Mutating a helical minibinder against a RelE/ParE family toxin

A glutamate projecting from one of the target's helices was the landmark of this site: in the starting model, lysines from separate binder helices converged on it, and a leucine lay against its side. The target was a RelE/ParE family toxin from a type II toxin-antitoxin system of Methanomicrobiales, and the binder was a three-helix protein of 91 residues.

Target sequence: MGLYEILVKAGAEKDITRLPYDVVPRILKKIEALSETPIPHGARKVSGTESLYRIRAGDYRIIYEVSHERRQITIVYVRHRHSAYRRL

Starting binder: MSDEEKIKRIKKRALHIKLGFLVQGNALLMGRKEKGYSEELIEEFMDKLKILKSIANDIAKSDDLKVVREKERELLKVADEMEDIKDRILQ

Co-folded model of the target and the binder:
Amino acid sequence: MGLYEILVKAGAEKDITRLPYDVVPRILKKIEALSETPIPHGARKVSGTESLYRIRAGDYRIIYEVSHERRQITIVYVRHRHSAYRRL
Amino acid sequence: MSDEEKIKRIKKRALHIKLGFLVQGNALLMGRKEKGYSEELIEEFMDKLKILKSIANDIAKSDDLKVVREKERELLKVADEMEDIKDRILQ
């Protein structure tokens, strides 16, 4: 079975740590599912990048990078969709 | 299950445990003034969290099944200790 390894950048760790408690299970479930399906239905490639994607989890977006060569997923940000700085 | 798959499943479990306790630690800190939680027990919890995070990070870096299994045992032991501390905080 060709699982992708999941890595979490320090910024994403901080984002996750500060999530409202009631959304955390959904966020973690979405992240974990990426190990089996790196580009799930509804994933969108971030414009202007070769390897960044975003998925939704309720009111949040998970921004991540996919390396098919290394079979790795790197979680970069977890941000609320109404953030004033919705750059990704 | 291949050794590679076993390693990846342990890494996924370790990541889940780490992120779960990071969230719990933040919730305890954010609520400590309102709830009157013991500062000494919170400090003990946070000290254990640093250790747990270090073990989980070591698992994430390794591709040796024997090392990963040993680190998983250590991780689970620390996690159990942290659950006990949390129970004492919330009583």

That glutamate was Glu13. The binder's first helix ran past it and across the rest of the site, from the target's Leu3 and the strand bearing Glu5, Ile6 and Val8 to a helical surface that included Ile16, Tyr21, Val24, Leu28 and Glu32. Every structure and binding outcome here was computed, and none was measured. Each variant was compared with the parent, meaning the best design up to that point.

1. Variant Asp84→Gly behaved as an improved binder in the predictions. Position 84 lay in the binder's third helix, and neither aspartate nor glycine kept up any contact with the target. Far from the mutation, binder Val23 newly rested against target Thr17, which may reflect a small change in seating, but the contacts gave no direct explanation for the gain. Gly84 was carried forward.

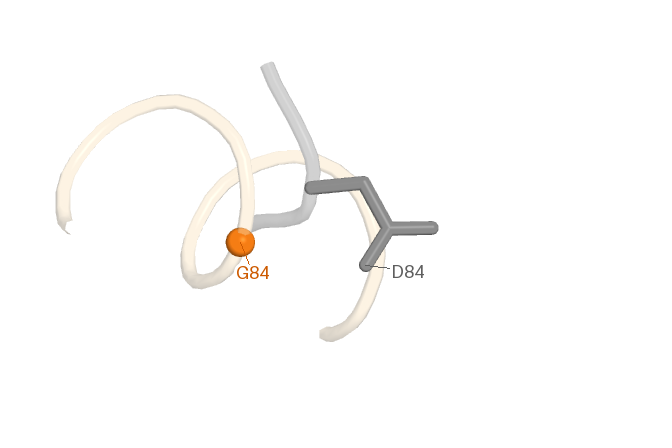
Asp84→Gly is shown with the old side chain in gray and the new residue in orange; target residues, blue in the close-ups, are too distant to appear here. The close-ups each come from a single predicted structure, whose polar contacts are dashed; the description keeps to bonds found in a majority of the models.

2. Following Leu22→Ala, the target was predicted to be bound about as well as by the parent. This leucine in the first helix had leaned on target Glu13, whereas alanine only grazed target Thr17. Binder Leu19 picked up a contact with Glu13, and the salt bridge from binder Lys53 to that glutamate disappeared. The leucine's bulk seemed dispensable, perhaps because a neighbor could partly take its place. With nothing gained, Leu22 stayed.

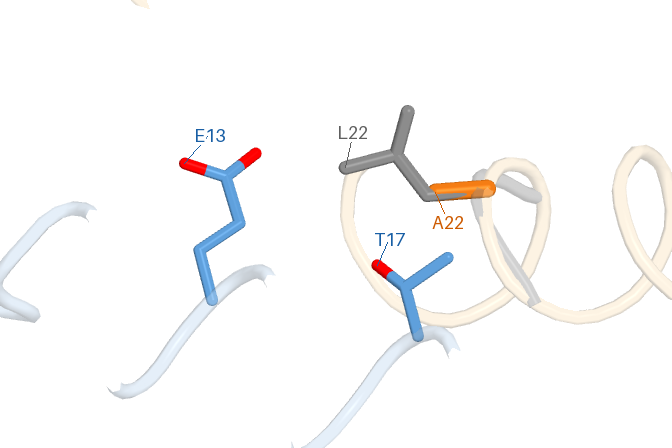
Leu22→Ala is shown with target Glu13 and Thr17.

3. Modeling suggested that, upon Leu22→Phe, the binder lost much of its affinity for the target. Leucine had fitted against target Glu13, but the phenylalanine variant could not be placed reliably, so its contacts were unknown. Since alanine had been tolerated, the likely trouble was a large, rigid ring in a space too tight for it. A position that accepts a smaller side chain need not accept a larger one. The mutation was dropped.

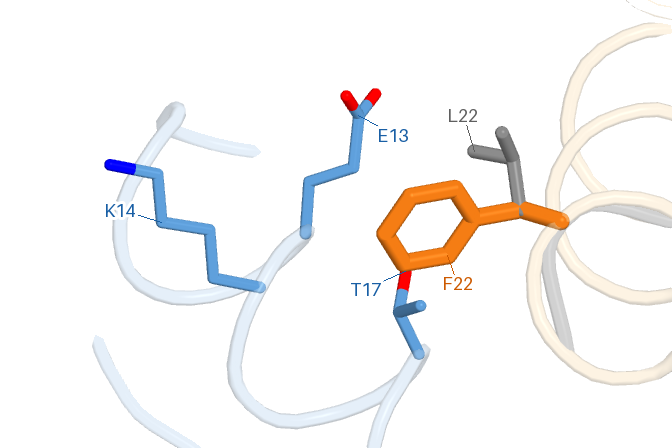
Leu22→Phe is laid onto the parent's pose, beside target Glu13, Lys14 and Thr17.

4. Variant Arg9→Leu was computed to be a better binder than the parent. Near the start of the first helix, both the old and the new side chain lay against target Leu3. The partner was therefore the same, and the difference probably lay in the chemistry. Arginine offers a flexible chain ending in a charge that prefers water, while leucine offers a compact hydrocarbon surface well suited to another leucine. Leu9 joined Gly84 in the parent.

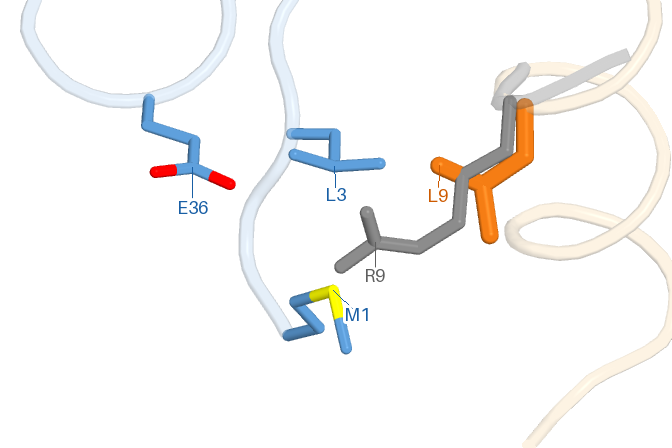
Arg9→Leu is shown with target Met1, Leu3 and Glu36.

5. After Ala60→Gly, the target was expected to be held as well as by the parent. Alanine, in the binder's second helix, had only a glancing contact with target Glu5, and so did glycine. The lost methyl group apparently did little for the interface. Glycine generally makes a helix less stable, but no cost to binding showed in this comparison. The parent kept Ala60.

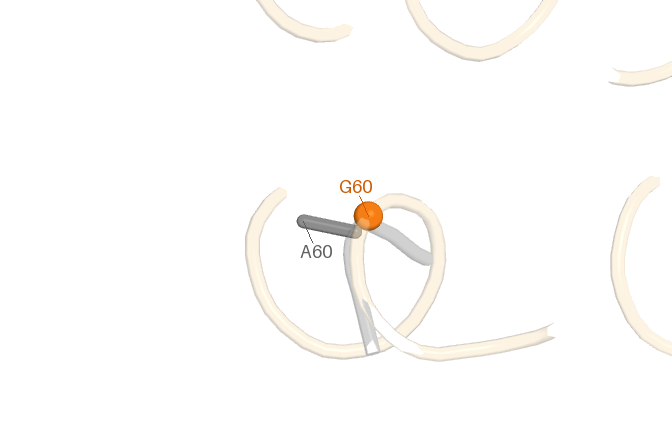
Ala60→Gly is shown with no target residue near enough to be drawn.

6. Modeling indicated that Lys8→Asp cost the binder a great deal of affinity. From the first helix, lysine had lain along target Leu3 and made a hydrogen bond to its backbone, despite sitting near the positive charge of target Arg71. A negative residue might seem a better neighbor for that arginine, yet the variant gave no trustworthy bound arrangement. Aspartate is short and its side chain cannot donate a hydrogen bond, so it plausibly gave up the hold on Leu3. Lys8 was retained.

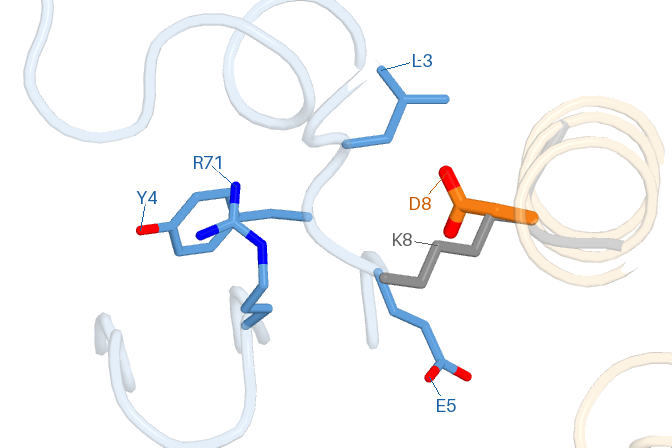
Lys8→Asp is superimposed on the parent's pose, with target Leu3, Tyr4, Glu5 and Arg71.

7. Variant Met82→Ile emerged from the modeling as a stronger binder. This position in the third helix made no lasting contact with the target before or after the mutation, so the interface did not explain the result. An indirect effect of the stiffer, branched side chain on the binder's own structure was possible but unproven. Ile82 was carried forward with Leu9 and Gly84.

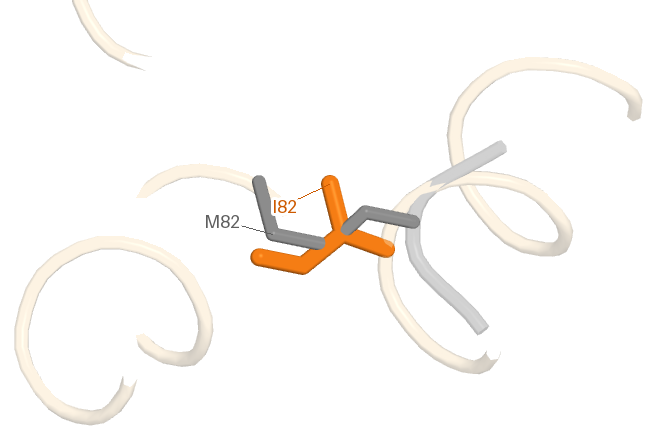
Met82→Ile is shown without target residues, none being close enough to draw.

8. With the binder's Glu5→Gln, predicted binding stayed level with the parent's. The glutamate, early in the first helix, had brushed target Met1, Gly2 and Leu3, and glutamine still brushed Gly2 and Leu3. Farther along, binder Val23 gained a contact with target Tyr21. The charge at this edge of the interface seemed to matter little, and the mutation was not kept.

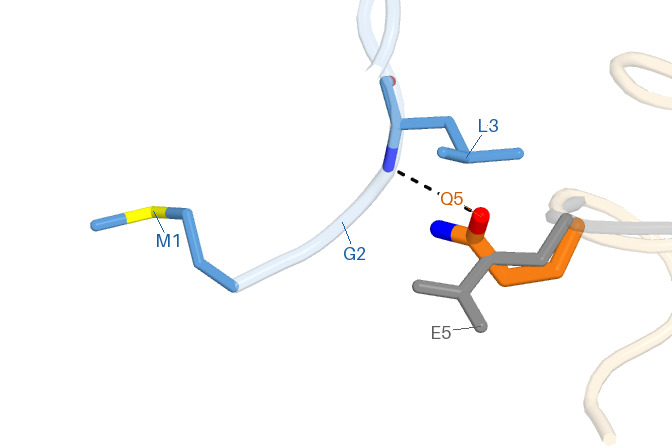
The binder's Glu5→Gln is shown with target Met1, Gly2 and Leu3.

9. The calculations suggested that, upon Lys53→Leu, affinity fell sharply. Lysine had reached from the second helix to form a salt bridge with target Glu13, and with leucine there the model found no dependable way to seat the binder. A hydrocarbon cannot pair with a carboxylate and may shield it from water. The bridge had also vanished in Leu22→Ala at no evident cost, so keeping a positive charge nearby may have mattered more than one exact geometry. Lys53 remained.

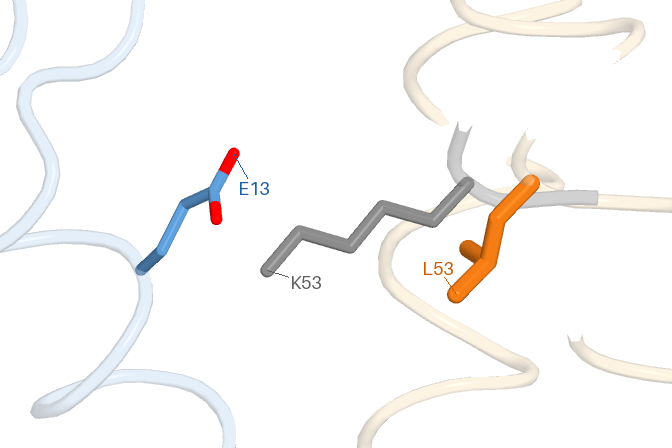
Lys53→Leu is shown with target Glu13.

10. Variant Lys12→Leu behaved as an improved binder in the model. Lysine, in the first helix, had rested on target Glu32 and made a hydrogen bond to target Ser35. Leucine gave up that bond, kept the contact with Glu32 and added one with target Ile6, while binder Val23 settled against target Tyr21. Covering the nonpolar Ile6 was probably worth more than a hydrogen bond for which water could compete. Leu12 entered the parent alongside Leu9, Ile82 and Gly84.

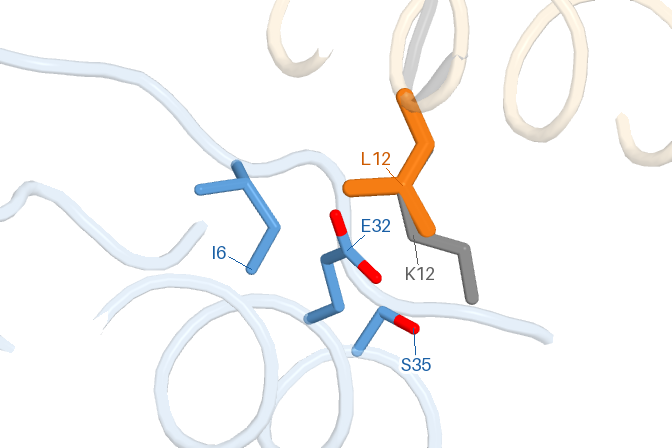
Lys12→Leu is shown with target Ile6, Glu32 and Ser35.

11. Following Lys11→Tyr, the target was predicted to be bound far less well than by the parent. This lysine in the first helix had lain against target Glu5 and formed a salt bridge with it. The tyrosine variant's placement was too uncertain for its contacts to be read. Loss of the charge pair was a likely cause, although the bulk of the ring beside the target's strand could have contributed. The parent kept Lys11.

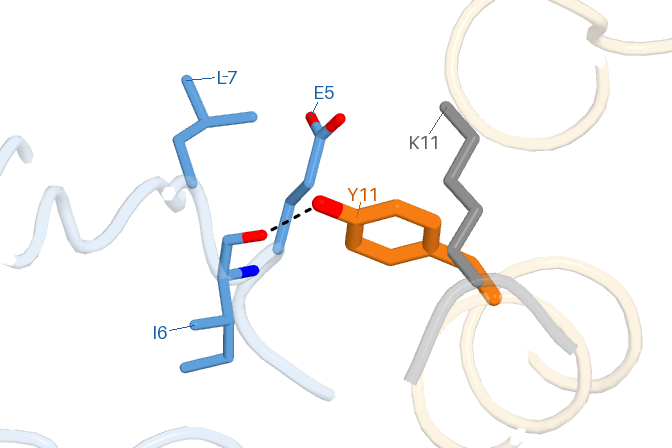
Lys11→Tyr is shown with target Glu5, Ile6 and Leu7.

12. Modeling suggested that, upon Lys53→Tyr, the binder suffered a large loss of affinity. Tyrosine still reached target Glu13, but through a hydrogen bond in place of the salt bridge. A neutral polar group was thus apparently no substitute for lysine. Together with the leucine variant, this pointed to positive charge as the useful property at position 53, and the parent was unchanged.

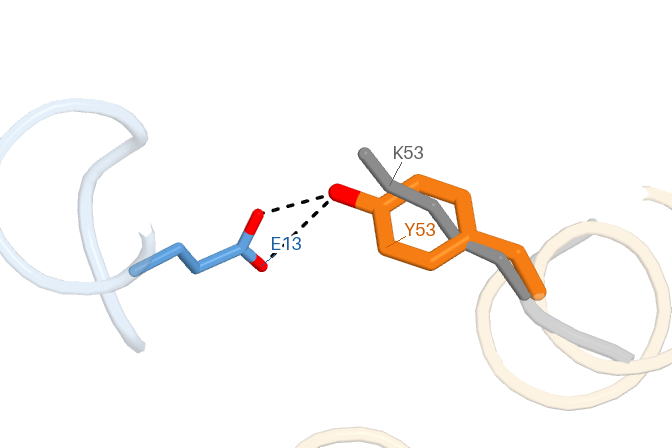
Lys53→Tyr is shown with target Glu13.

13. Variant Lys8→Ala was predicted to be a severely compromised binder. Alanine still touched target Leu3 and removed the like-charge encounter with target Arg71, but the hydrogen bond to the Leu3 backbone was gone. As with aspartate, relieving the repulsion did not seem to repay the loss of lysine's reach and its donor group. The mutation was set aside.

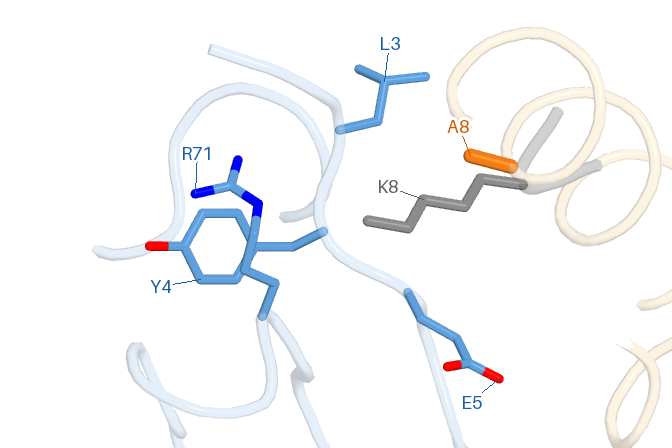
Lys8→Ala is shown with target Leu3, Tyr4, Glu5 and Arg71.

14. After Leu9→Ala, the target was expected to be bound more weakly than by the parent. Where leucine had sat firmly against target Leu3, alanine scarcely reached it, and binder Lys11 also lost its close packing against target Glu5. Being nonpolar was evidently not enough at position 9, where the side chain seemed also to need the length to span the gap. Leu9 stayed.

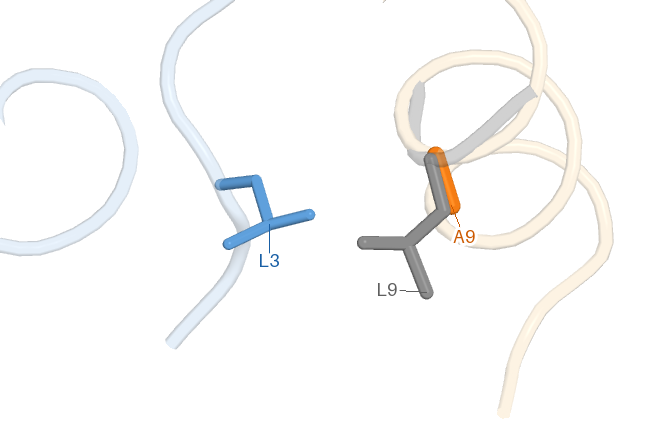
Leu9→Ala is shown with target Leu3.

15. In the model, Lys11→Glu brought a steep drop in affinity. The salt bridge with target Glu5 gave way to a close approach between negative charges. Elsewhere, binder Leu22 gained a contact with target Thr17, and binder Val23 lost its contact with target Tyr21. Turning attraction into repulsion was the simplest explanation, and it agreed with the tyrosine result, since both mutations removed the positive partner of Glu5. Lys11 was retained.

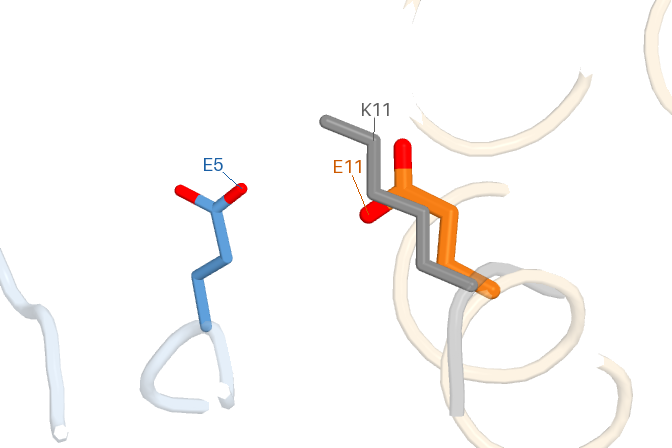
Lys11→Glu is shown with target Glu5.

16. Variant Lys8→Gly behaved as a much poorer binder in the predictions. Glycine made no hydrogen bond to target Leu3 and hardly met it at all, and binder Lys11 no longer lay snugly against target Glu5. Extra flexibility in the helix may have added to the damage. However, aspartate and alanine had also fared very badly, so the common cause was more likely the missing lysine side chain. The parent stood.

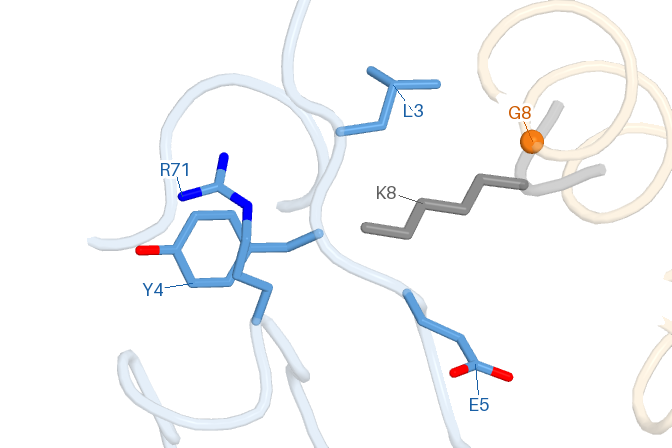
Lys8→Gly is shown with target Leu3, Tyr4, Glu5 and Arg71.

17. Following Leu9→Gln, computed binding was weaker than the parent's. Glutamine was long enough to keep the contact with target Leu3, but it presented a polar amide to a nonpolar partner. Arginine and glutamine had the reach, and alanine had the nonpolar character; leucine presumably did better than each because it had both. Leu9 was kept.

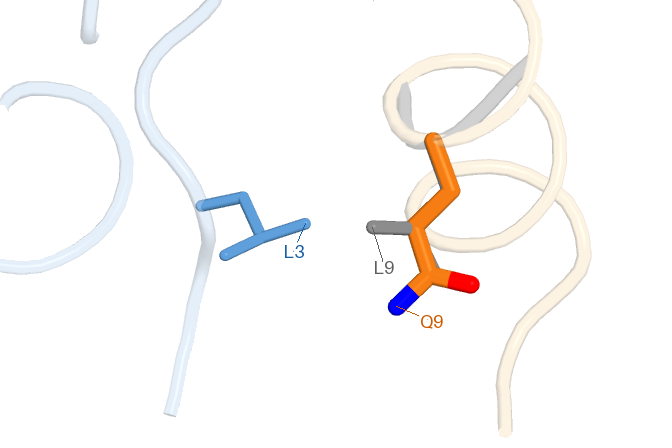
Leu9→Gln is shown with target Leu3.

18. Modeling suggested that, upon Val23→His, the binder retained its affinity for the target. Valine, late in the first helix, had nestled among target Ile16, Tyr21 and Val24. Histidine kept Tyr21 and Val24, exchanged Ile16 for Thr17, and made a hydrogen bond to the backbone of the target's Leu19. Binder Lys11 meanwhile lost its packing against target Glu5. The gains and losses appeared to cancel, and Val23 remained.

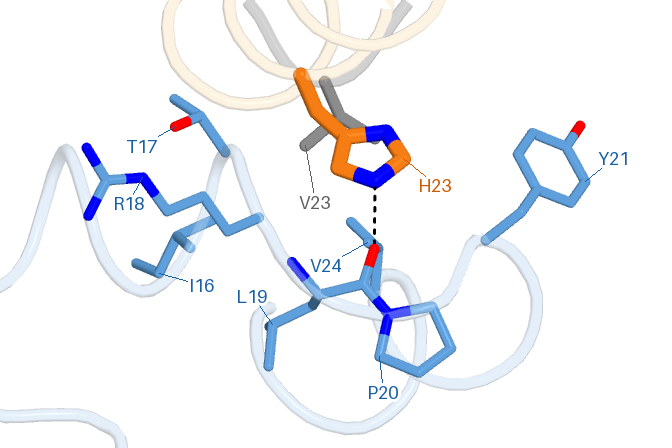
Val23→His is shown among target residues including Ile16, Thr17, Leu19, Tyr21 and Val24.

The best design overall was variant 10, which carried Arg9→Leu, Lys12→Leu, Met82→Ile and Asp84→Gly. It was predicted to bind far better than the starting design, and its interface was modeled with confidence.

Final binder: MSDEEKIKLIKLRALHIKLGFLVQGNALLMGRKEKGYSEELIEEFMDKLKILKSIANDIAKSDDLKVVREKERELLKVADEIEGIKDRILQ

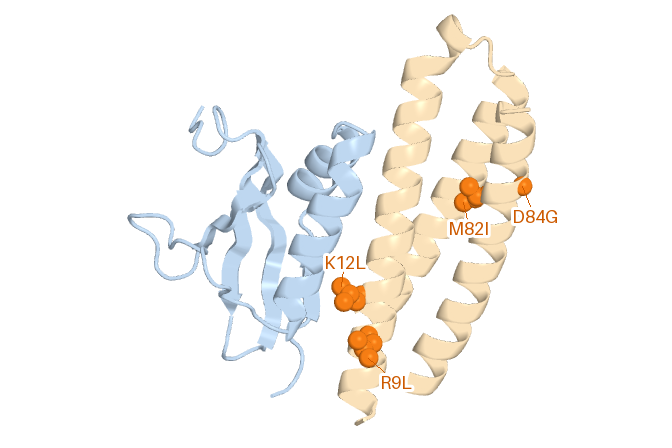
The whole final complex is shown with the target in pale blue, the binder in pale orange and the side chains that differ from the start as orange spheres.

Against this target, the predictions favored a helix with a nonpolar face bordered by well-placed lysines. Leucine was preferred at binder position 9, against target Leu3, and at position 12, against target Ile6 and Glu32. Binder Leu15, Leu19 and Val23 continued that face over target Val8, Ile16, Tyr21, Val24 and Leu28, while binder His16, Lys18 and Asn26 made polar contacts with target Glu32, Glu13 and Thr17, respectively. Of these last six binder positions only 23 was varied, and it accepted histidine without benefit. Ile82 and Gly84 were favored away from the interface, for reasons the contacts left open.

The predictions strongly favored lysine at position 8, to reach the backbone of target Leu3, and at positions 11 and 53, to pair with target Glu5 and Glu13. They argued against shortening Lys8, even with target Arg71 nearby, and against neutral or acidic replacements at 11 or neutral ones at 53. They also disfavored a small or polar side chain at 9, and a bulky ring at 22, where leucine or alanine sufficed.